The target is an ESX-1 secretion-associated protein from Actinomycetes.

Target sequence: MSLTLTDQDKSTLRTAAYGAVSLLAAATDSPHRVATQGSIALASATGPIGHVLAAKSGDINLYGKTVAELADQVLPALTASVALLGPDADDFRTTIQVAIEAATQGQDSPVLAEMSRKITAALS

Starting antibody Fv, with the heavy chain (HC) and light chain (LC) each numbered sequentially: VH: QVQLQESGGDLVKPGGSLRLSCAASGFTLSSYTMNWVRQAPGKGLEWLSSIWAGDGITNYADSVKGRFTISRDNAKNSLYLQMNSLRAEDTAVYYCARLELLGSITGDDVYWGQGTLVTVSS VL: QSALTQPPSASGSPGQSVTISCTGTSSDVVDMNYVSWYQQHPGKAPKLMIYEVSKRPSGVPDRFSGSKSGNTASLTVSGLQAEDEADYFCSSDIFYVVVVFGGGTKLTVL

The two are predicted to dock like this:
């Protein structure tokens, strides 16, 4: 990969990725498990974009006092991340999809399924 | 001034039910995520449930899911915990709390009530 | 089982410093930037002493300080006084949804 990412670009990518895990956790009765498994998957990610998401940083900027406000921040951030990465976006999409699968494993909830769909759509 | 005041703690038999209340003053309760946290005698703090600001989405710890229900009444500015199928291990002091610190500049956004004791014993 | 591990006890003499640790996993959901510390005297509600690792709320004396290294947060109480004898809990304030408390550390002032 020859893509050059600024510090702000990396913050945008991390905020979008960990924000997606937060939205999934909000959509379930078992938020501790979802947040833990999703974050482990992001922290274990490999590849050029995976290493950006797994890197220790203090630059995640999540806000919002309601789930709707959090979604209004995160879903556009996912779409912006895809646009920013251009041809390299598939690595980001795959990494997020792996995290969604890890976070939702063993759970079957209509609310969680709908949130997963919204995240997946924002990645398109 | 922000205040949280729990009530409704009592002695109940196993299998019984109890409803805890938390009256909030000094802020609009529905504007903040609110929590129930318990502490068994001589033990640590255990988060039980949250109800989100605005949209009122609820979350539960595995230990109480299916037995406890968090709710709020915005007209009364009050938070509730309905506890069913009580067990001896539910014996604890129950706190309502506003624990939201993200974006806080001063750290003055954390508030706990005084706690209300629930004892589950035959 | 808590995702945050604390020693069950700590002790020090008046005037000394004591450090209490709070360890998560390196793959924990919280990158440890959101750790809070609570002090609790018997029969009282918890009191926030530190938030976001190292920030002090208004009215908390600066002899209470927080730090982190890797996946371990630390609370340091310097200049120990008798009233510092209490239980201390770390908490992860992560992403609005997951609230986790450590098991607590009983601090004894000798």
């Amino acid at each position: 990969m020859s893509l050059t990412l600024t510090d702000q670009d990396k913050s945008t990518l991390r905020t979008a990725a960990y924000g997606a895990v937060s939205l999934l956790a909000a959509a379930t009765d078992s938020p501790h498990r979802v947040a833990t498994q999703g974050s482990i998957a992001l922290a274990s990610a490999t590849g050029p974009i995976g290493h950006v998401l797994a890197a220790k940083s203090g630059d995640i900027n999540l806000y919002g006092k309601t789930v709707a406000e959090l979604a209004d921040q995160v879903l556009p951030a996912l779409t912006a991340s895809v646009a920013l990465l251009g041809p390299d976006a598939d690595d980001f999409r795959t990494t997020i999809q792996v995290a969604i699968e890890a976070a939702t494993q063993g759970q079957d909830s209509p609310v969680l399924a709908e949130m997963s769909r919204k995240i997946t759509a924002a990645l398109s | 001034q922000v205040q949280l005041q729990e009530s409704g703690g009592d002695l109940v038999k196993p299998g019984g039910s109890l409803r805890l209340s938390c009256a909030a003053s000094g802020f609009t309760l529905s504007s903040y995520t609110m929590n129930w946290v318990r502490q068994a005698p001589g033990k640590g703090l255990e988060w039980l449930s949250s109800i989100w600001a605005g949209d009122g989405i609820t979350n539960y710890a595995d230990s109480v899911k299916g037995r406890f229900t968090i709710s709020r009444d915005n007209a009364k500015n009050s938070l509730y915990l309905q506890m069913n199928s009580l067990r001896a291990e539910d014996t604890a002091v129950y706190y309502c709390a506003r624990l939201e610190l993200l974006g806080s500049i001063t750290g003055d956004d954390v508030y706990w009530g005084q706690g209300t004791l629930v004892t589950v014993s035959s | 089982q808590s995702a945050l591990t604390q020693p069950p006890s700590a002790s020090g003499s008046p005037g000394q410093s004591v450090t209490i640790s709070c360890t998560g996993t390196s793959s924990d959901v919280v990158d440890m930037n959101y750790v809070s510390w609570y002090q609790q005297h018997p029969g009282k509600a918890p009191k926030l002493m530190i938030y976001e690792v190292s920030k002090r709320p208004s009215g908390v004396p600066d002899r209470f300080s927080g730090s982190k290294s890797g996946n371990t947060a630390s609370l340091t109480v310097s200049g120990l006084q008798a009233e510092d004898e209490a239980d201390y809990f770390c908490s992860s304030d992560i992403f609005y949804v997951v609230v986790v408390f450590g098991g607590g550390t009983k601090l004894t002032v000798l």

All structures and binding effects described here are computed predictions, not measurements.

## Design 1: HC Trp52Tyr

The predicted effect of HC Trp52Tyr is a decrease in binding relative to the parent, the best design so far (here the starting Fv). Trp52, in CDR-H2, lies against target Ala26, Thr66 and Val67. The variant cannot be placed reliably on the target, so its contacts are unknown. The smaller, more polar tyrosine ring may cover this largely nonpolar patch less well than the indole.

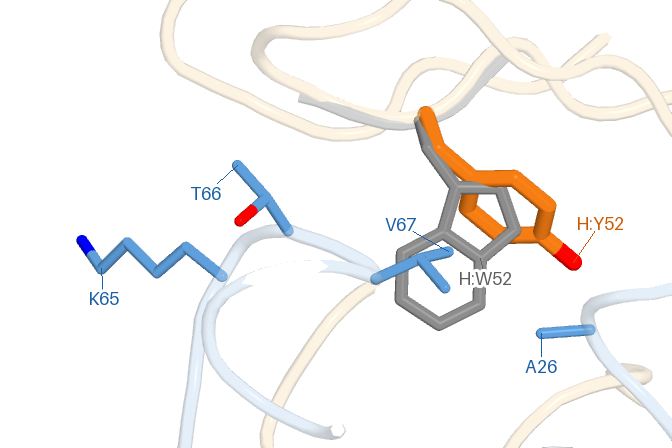
HC Trp52Tyr overlaid on the parent's pose near target Ala26, Lys65, Thr66 and Val67, with the old side chain gray, the new one orange and target residues blue. Only one of the repeated predictions is pictured each time, with dashes for its possible hydrogen bonds; the discussion ignores those that don't recur across predictions.

## Design 2: HC Ala53Val

HC Ala53Val appears detrimental to predicted binding. The alanine, also in CDR-H2, rests against target Lys65, whereas the valine variant has no well-defined binding mode. A branched side chain may need more room than this close approach allows.

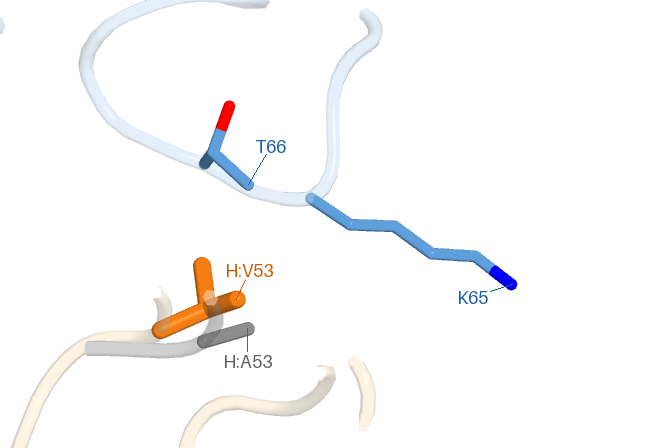
HC Ala53Val with target Lys65 and Thr66.

## Design 3: LC Val98Asn

Modelled binding worsens with LC Val98Asn. Val98, in CDR-L3, contacts His32 and Ala35 on a target helix, and with asparagine the position of the antibody becomes uncertain. An amide is costly to bury without hydrogen-bond partners and is plausibly a poor substitute for valine's methyl groups here.

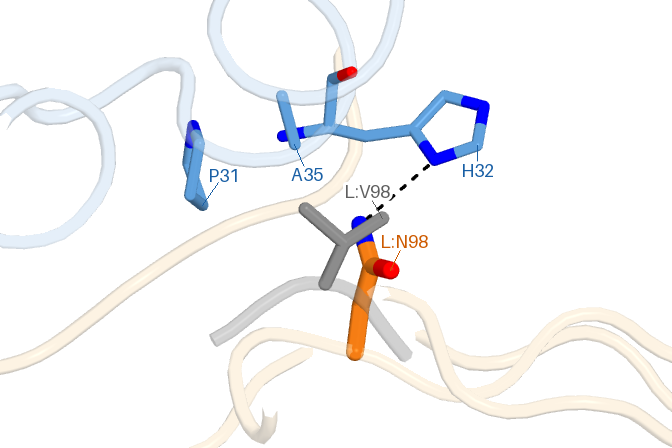
LC Val98Asn with target Pro31, His32 and Ala35.

## Design 4: HC Ala53Trp/LC Phe95Tyr

For the HC Ala53Trp/LC Phe95Tyr variant, binding is expected to deteriorate. In the parent, HC Ala53 meets target Lys65, and LC Phe95 in CDR-L3 meets target Tyr18 and Ser22. No dependable complex emerges for the variant. Crowding by tryptophan would agree with the valine result at HC 53, but the contributions of the two changes cannot be separated.

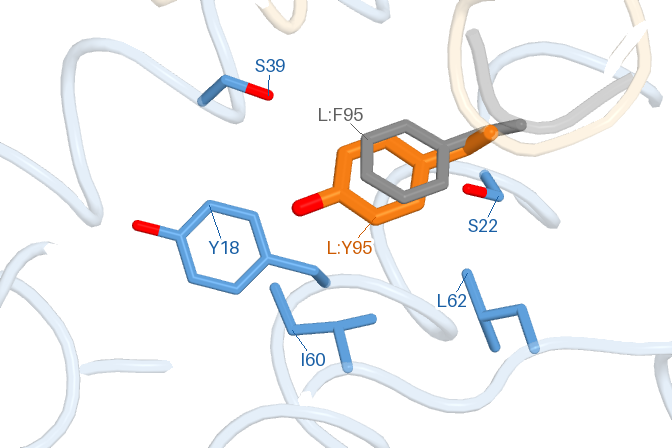
The LC Phe95Tyr change overlaid on the parent's pose, with target Tyr18, Ser22, Ser39, Ile60 and Leu62.

## Design 5: HC Thr33Trp

With the parent as the baseline, HC Thr33Trp lowers predicted affinity. Thr33, in CDR-H1, only grazes target Lys65. Tryptophan offers much more surface, but the model does not settle on a placement for the variant. The site may be suited to a compact residue and unable to accommodate an indole.

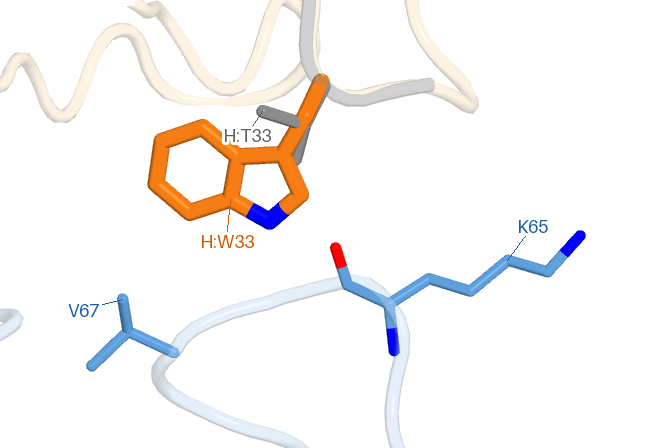
HC Thr33Trp overlaid on the parent's pose, with target Lys65 and Val67.

## Design 6: HC Trp52Asp

The computed change in binding for HC Trp52Asp is a decrease. The ring that covers target Ala26, Thr66 and Val67 gives way to a short carboxylate, and the resulting complex is poorly defined. Losing nonpolar surface and placing a charge beside the target's methyl groups are both likely penalties.

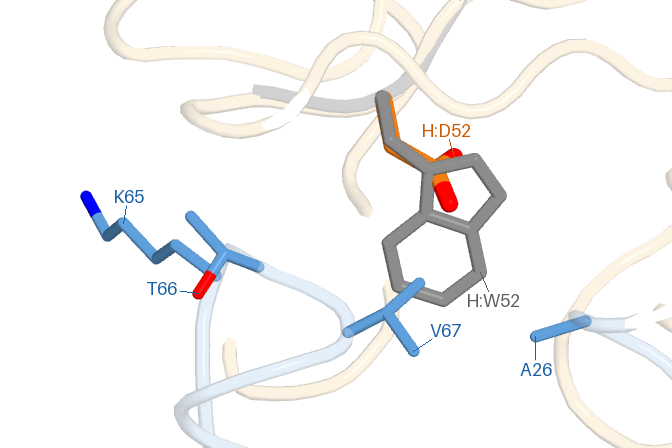
HC Trp52Asp overlaid on the parent's pose, with target Ala26, Lys65, Thr66 and Val67.

## Design 7: HC Trp52Phe

HC Trp52Phe appears unfavorable for binding in the model. Phenylalanine is aromatic and hydrophobic, yet no trustworthy arrangement replaces tryptophan's contacts with target Ala26, Thr66 and Val67. Taken with the tyrosine and aspartate results, this suggests that the size and shape of the indole matter and that aromatic character alone is insufficient.

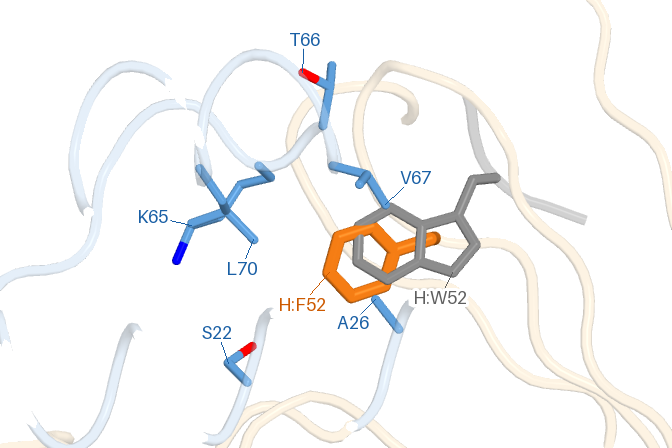
HC Trp52Phe with target Ser22, Ala26, Lys65, Thr66, Val67 and Leu70.

## Design 8: HC Trp52Tyr/HC Ile57Tyr

Predicted binding is worse with HC Trp52Tyr/HC Ile57Tyr. Both parent residues belong to CDR-H2 and touch target Val67, with Trp52 also reaching target Ala26 and Thr66. The variant's contacts cannot be assigned with confidence. Trp52Tyr is already unfavorable alone, so the result shows only that a second tyrosine does not rescue it.

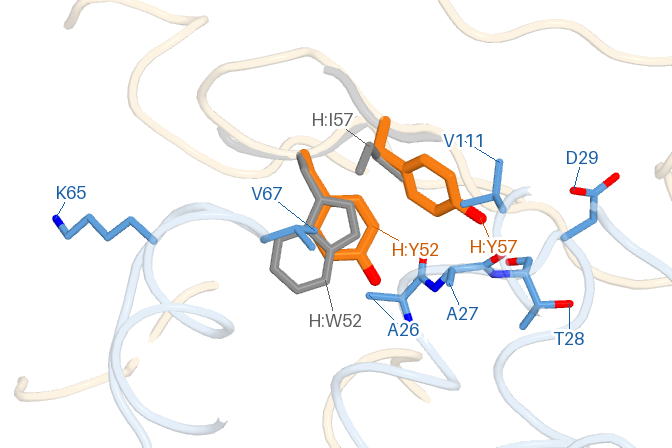
HC Trp52Tyr/HC Ile57Tyr overlaid on the parent's pose, with target Ala26, Ala27, Thr28, Asp29, Lys65, Val67 and Val111.

## Design 9: LC Asp31Thr

For the LC Asp31Thr variant, modelled binding probably weakens. Asp31, in CDR-L1, makes only glancing contact with target Ser57 and Ile60, and the variant's orientation on the target is unresolved. These sparse contacts do not explain the loss, although the aspartate might help shape its own loop.

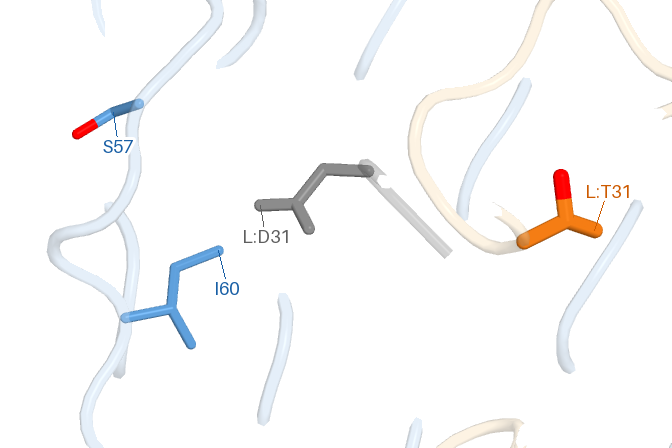
LC Asp31Thr overlaid on the parent's pose, with target Ser57 and Ile60.

## Design 10: LC Tyr96Ile

LC Tyr96Ile keeps predicted affinity at about the parent's level. Tyr96, in CDR-L3, lies against target Tyr63, Gly64 and Leu70 and hydrogen-bonds to the backbone of the first two. Isoleucine retains only the Leu70 contact.

Elsewhere, HC Trp52 gains contact with target Lys65, LC Ile94 with target Ala35, and LC Val97 with target Ser22. HC Asp62 loses its hydrogen bond to target Ser30, and LC Phe95 its packing with target Ser22. The gains and losses may roughly cancel, and the starting Fv remains the parent.

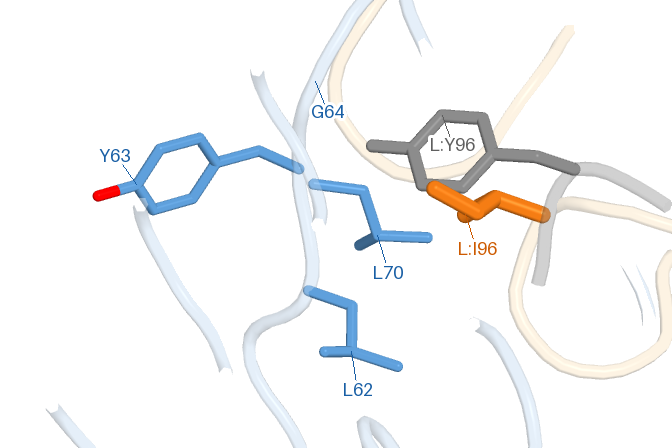
LC Tyr96Ile with target Leu62, Tyr63, Gly64 and Leu70.

## Design 11: HC Thr33Asp

The prediction for HC Thr33Asp is a decrease in binding. A carboxylate could in principle turn threonine's marginal contact with target Lys65 into a salt bridge, but the model gives no reliable complex to support one. Since tryptophan also fares worse, the position seems to prefer a small, neutral side chain.

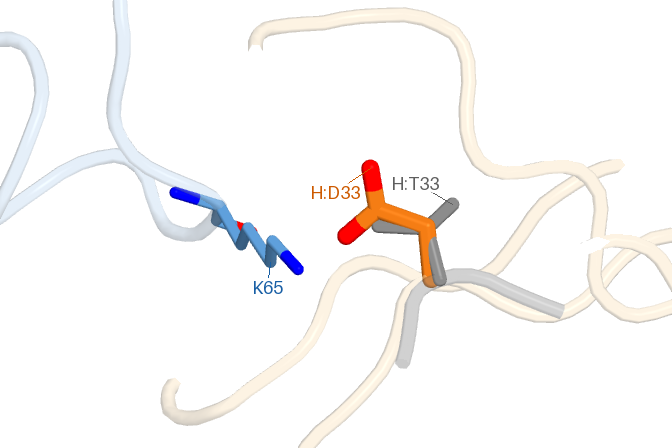
HC Thr33Asp with target Lys65.

## Design 12: LC Ser27Thr

LC Ser27Thr appears beneficial to predicted binding and becomes the parent. In CDR-L1, the serine touches target Ile40, whereas the threonine touches target Lys56. Its extra methyl group may suit the aliphatic part of the lysine.

The rest of the interface also adjusts. HC Leu102 moves from target Leu62 to Leu70, HC Tyr60 gains packing with target Asp29, and LC Tyr96 reaches target Ile60. The hydrogen bond from HC Asp62 to target Ser30 is lost, as is the packing of LC Phe95 with target Ser22. The benefit may therefore come partly from a small repositioning of the Fv.

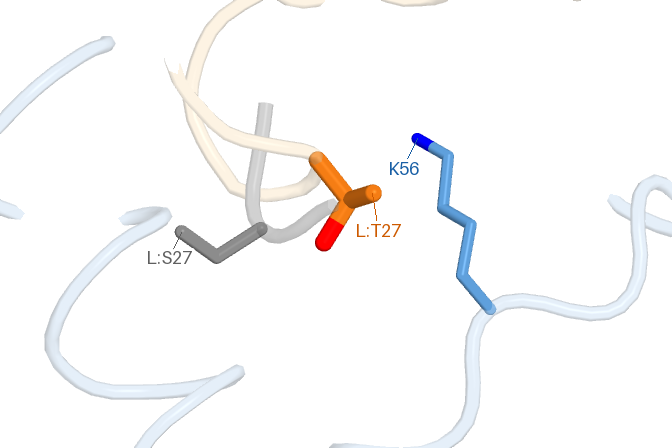
LC Ser27Thr with target Lys56, the previous binder overlaid on the new pose.

## Design 13: HC Ile105Val/LC Val29Pro

Computed binding improves with HC Ile105Val/LC Val29Pro, and both changes are carried forward. HC 105, in CDR-H3, has no persistent target contact with either side chain. In CDR-L1, Val29 only brushes target Thr36 and Ser39, while Pro29 sits against target Ile40.

Neighboring LC Asp28 gains a hydrogen bond to target His32, and HC Asp62 recovers its bond to target Ser30. HC Lys65 loses its contacts with target Asp29 and Ser30, and LC Tyr96 leaves target Ile60. Proline may hold CDR-L1 in a shape that fits the target helix, but neither change is tested alone, so the gain belongs to the pair.

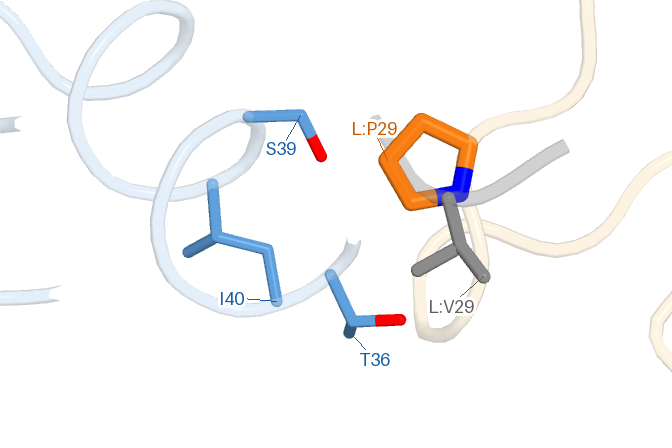
The LC Val29Pro change with target Thr36, Ser39 and Ile40.

## Design 14: LC Phe95Ser

For the LC Phe95Ser variant, predicted binding improves greatly, making it the new parent. Phe95 lies against target Tyr18 and Ser39, and its backbone hydrogen-bonds to target Ser22. Serine keeps that backbone bond and gives up Tyr18. It also nestles against target Ala35 and forms hydrogen bonds to the Ala35 backbone and to target Ser39.

LC Pro29 gains contact with target Ser39, while LC Val97 loses contact with target Ser22. The likely explanation is that a small hydroxyl side chain fits close to the helix and engages polar groups that a phenyl ring cannot satisfy.

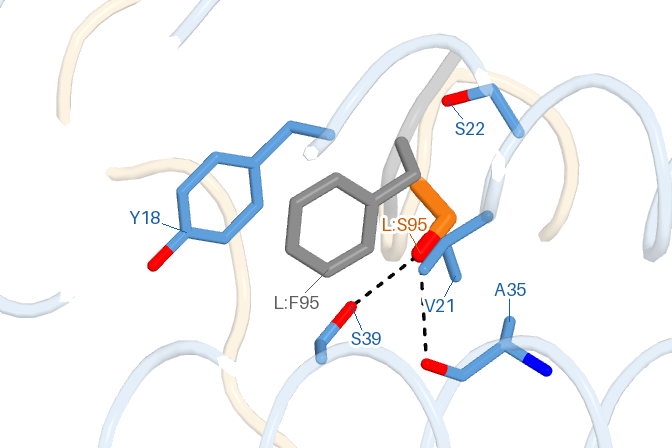
LC Phe95Ser with target Tyr18, Val21, Ser22, Ala35 and Ser39.

## Design 15: LC Val98Gln

Against this parent, LC Val98Gln sharply lowers predicted affinity. Val98 now rests on target Pro31 and His32, and the glutamine variant has no convincing placement. Both amides tried here are unfavorable despite their different lengths, which suggests that these target rings are better matched by a compact nonpolar side chain.

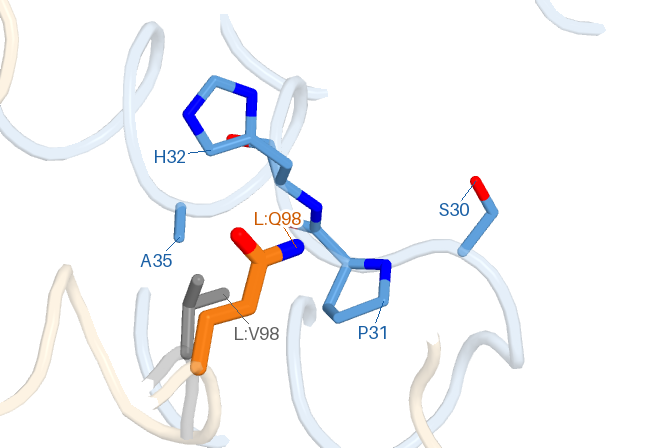
LC Val98Gln overlaid on the parent's pose, with target Ser30, Pro31, His32 and Ala35.

## Final design and target preferences

Design 14 is the best overall, with a confidently modelled interface and far better predicted binding than the starting Fv. It carries HC Ile105Val/LC Ser27Thr/LC Val29Pro/LC Phe95Ser.

Final sequence: VH: QVQLQESGGDLVKPGGSLRLSCAASGFTLSSYTMNWVRQAPGKGLEWLSSIWAGDGITNYADSVKGRFTISRDNAKNSLYLQMNSLRAEDTAVYYCARLELLGSVTGDDVYWGQGTLVTVSS VL: QSALTQPPSASGSPGQSVTISCTGTSTDPVDMNYVSWYQQHPGKAPKLMIYEVSKRPSGVPDRFSGSKSGNTASLTVSGLQAEDEADYFCSSDISYVVVVFGGGTKLTVL

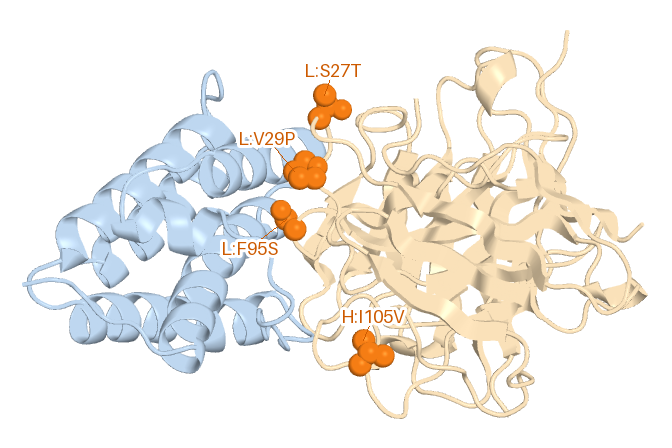
The final complex, with the target pale blue, the binder pale orange and the side chains that differ from the start as orange spheres.

On the heavy chain, the predictions favor tryptophan at HC 52, spanning target Ala26 and Lys65 to Val67, with small, neutral residues at HC 33 and HC 53. Around this patch, HC Ile57 contacts target Val67, and HC Asp55 and Asn59 hydrogen-bond to the target backbone. Framework residues HC Tyr60, Asp62 and Lys65 engage target Asp29 and Ser30, including a salt bridge from the lysine to Asp29. Of these supporting positions, none is varied alone.

On the light chain, the predictions favor a small hydrogen-bonding residue at LC 95, facing target Ala35 and Ser39, and valine at LC 98 against target Pro31 and His32. The unvaried LC Val97 covers target Ala25, Ala26 and Pro31, while LC 96 tolerates tyrosine or isoleucine. In CDR-L1, they favor keeping Asp31 and using Thr27, although the threonine has no steady contact in the final model. LC Pro29, supported only together with HC Val105, lies along target Thr36, Ser39 and Ile40.

The predictions argue against smaller rings or an acid at HC 52, added bulk at HC 53, a large or acidic residue at HC 33, threonine at LC 31 and amides at LC 98. They favor keeping the existing nonpolar contacts and fitting compact side chains closely against the target helix that runs from Pro31 to Ile40.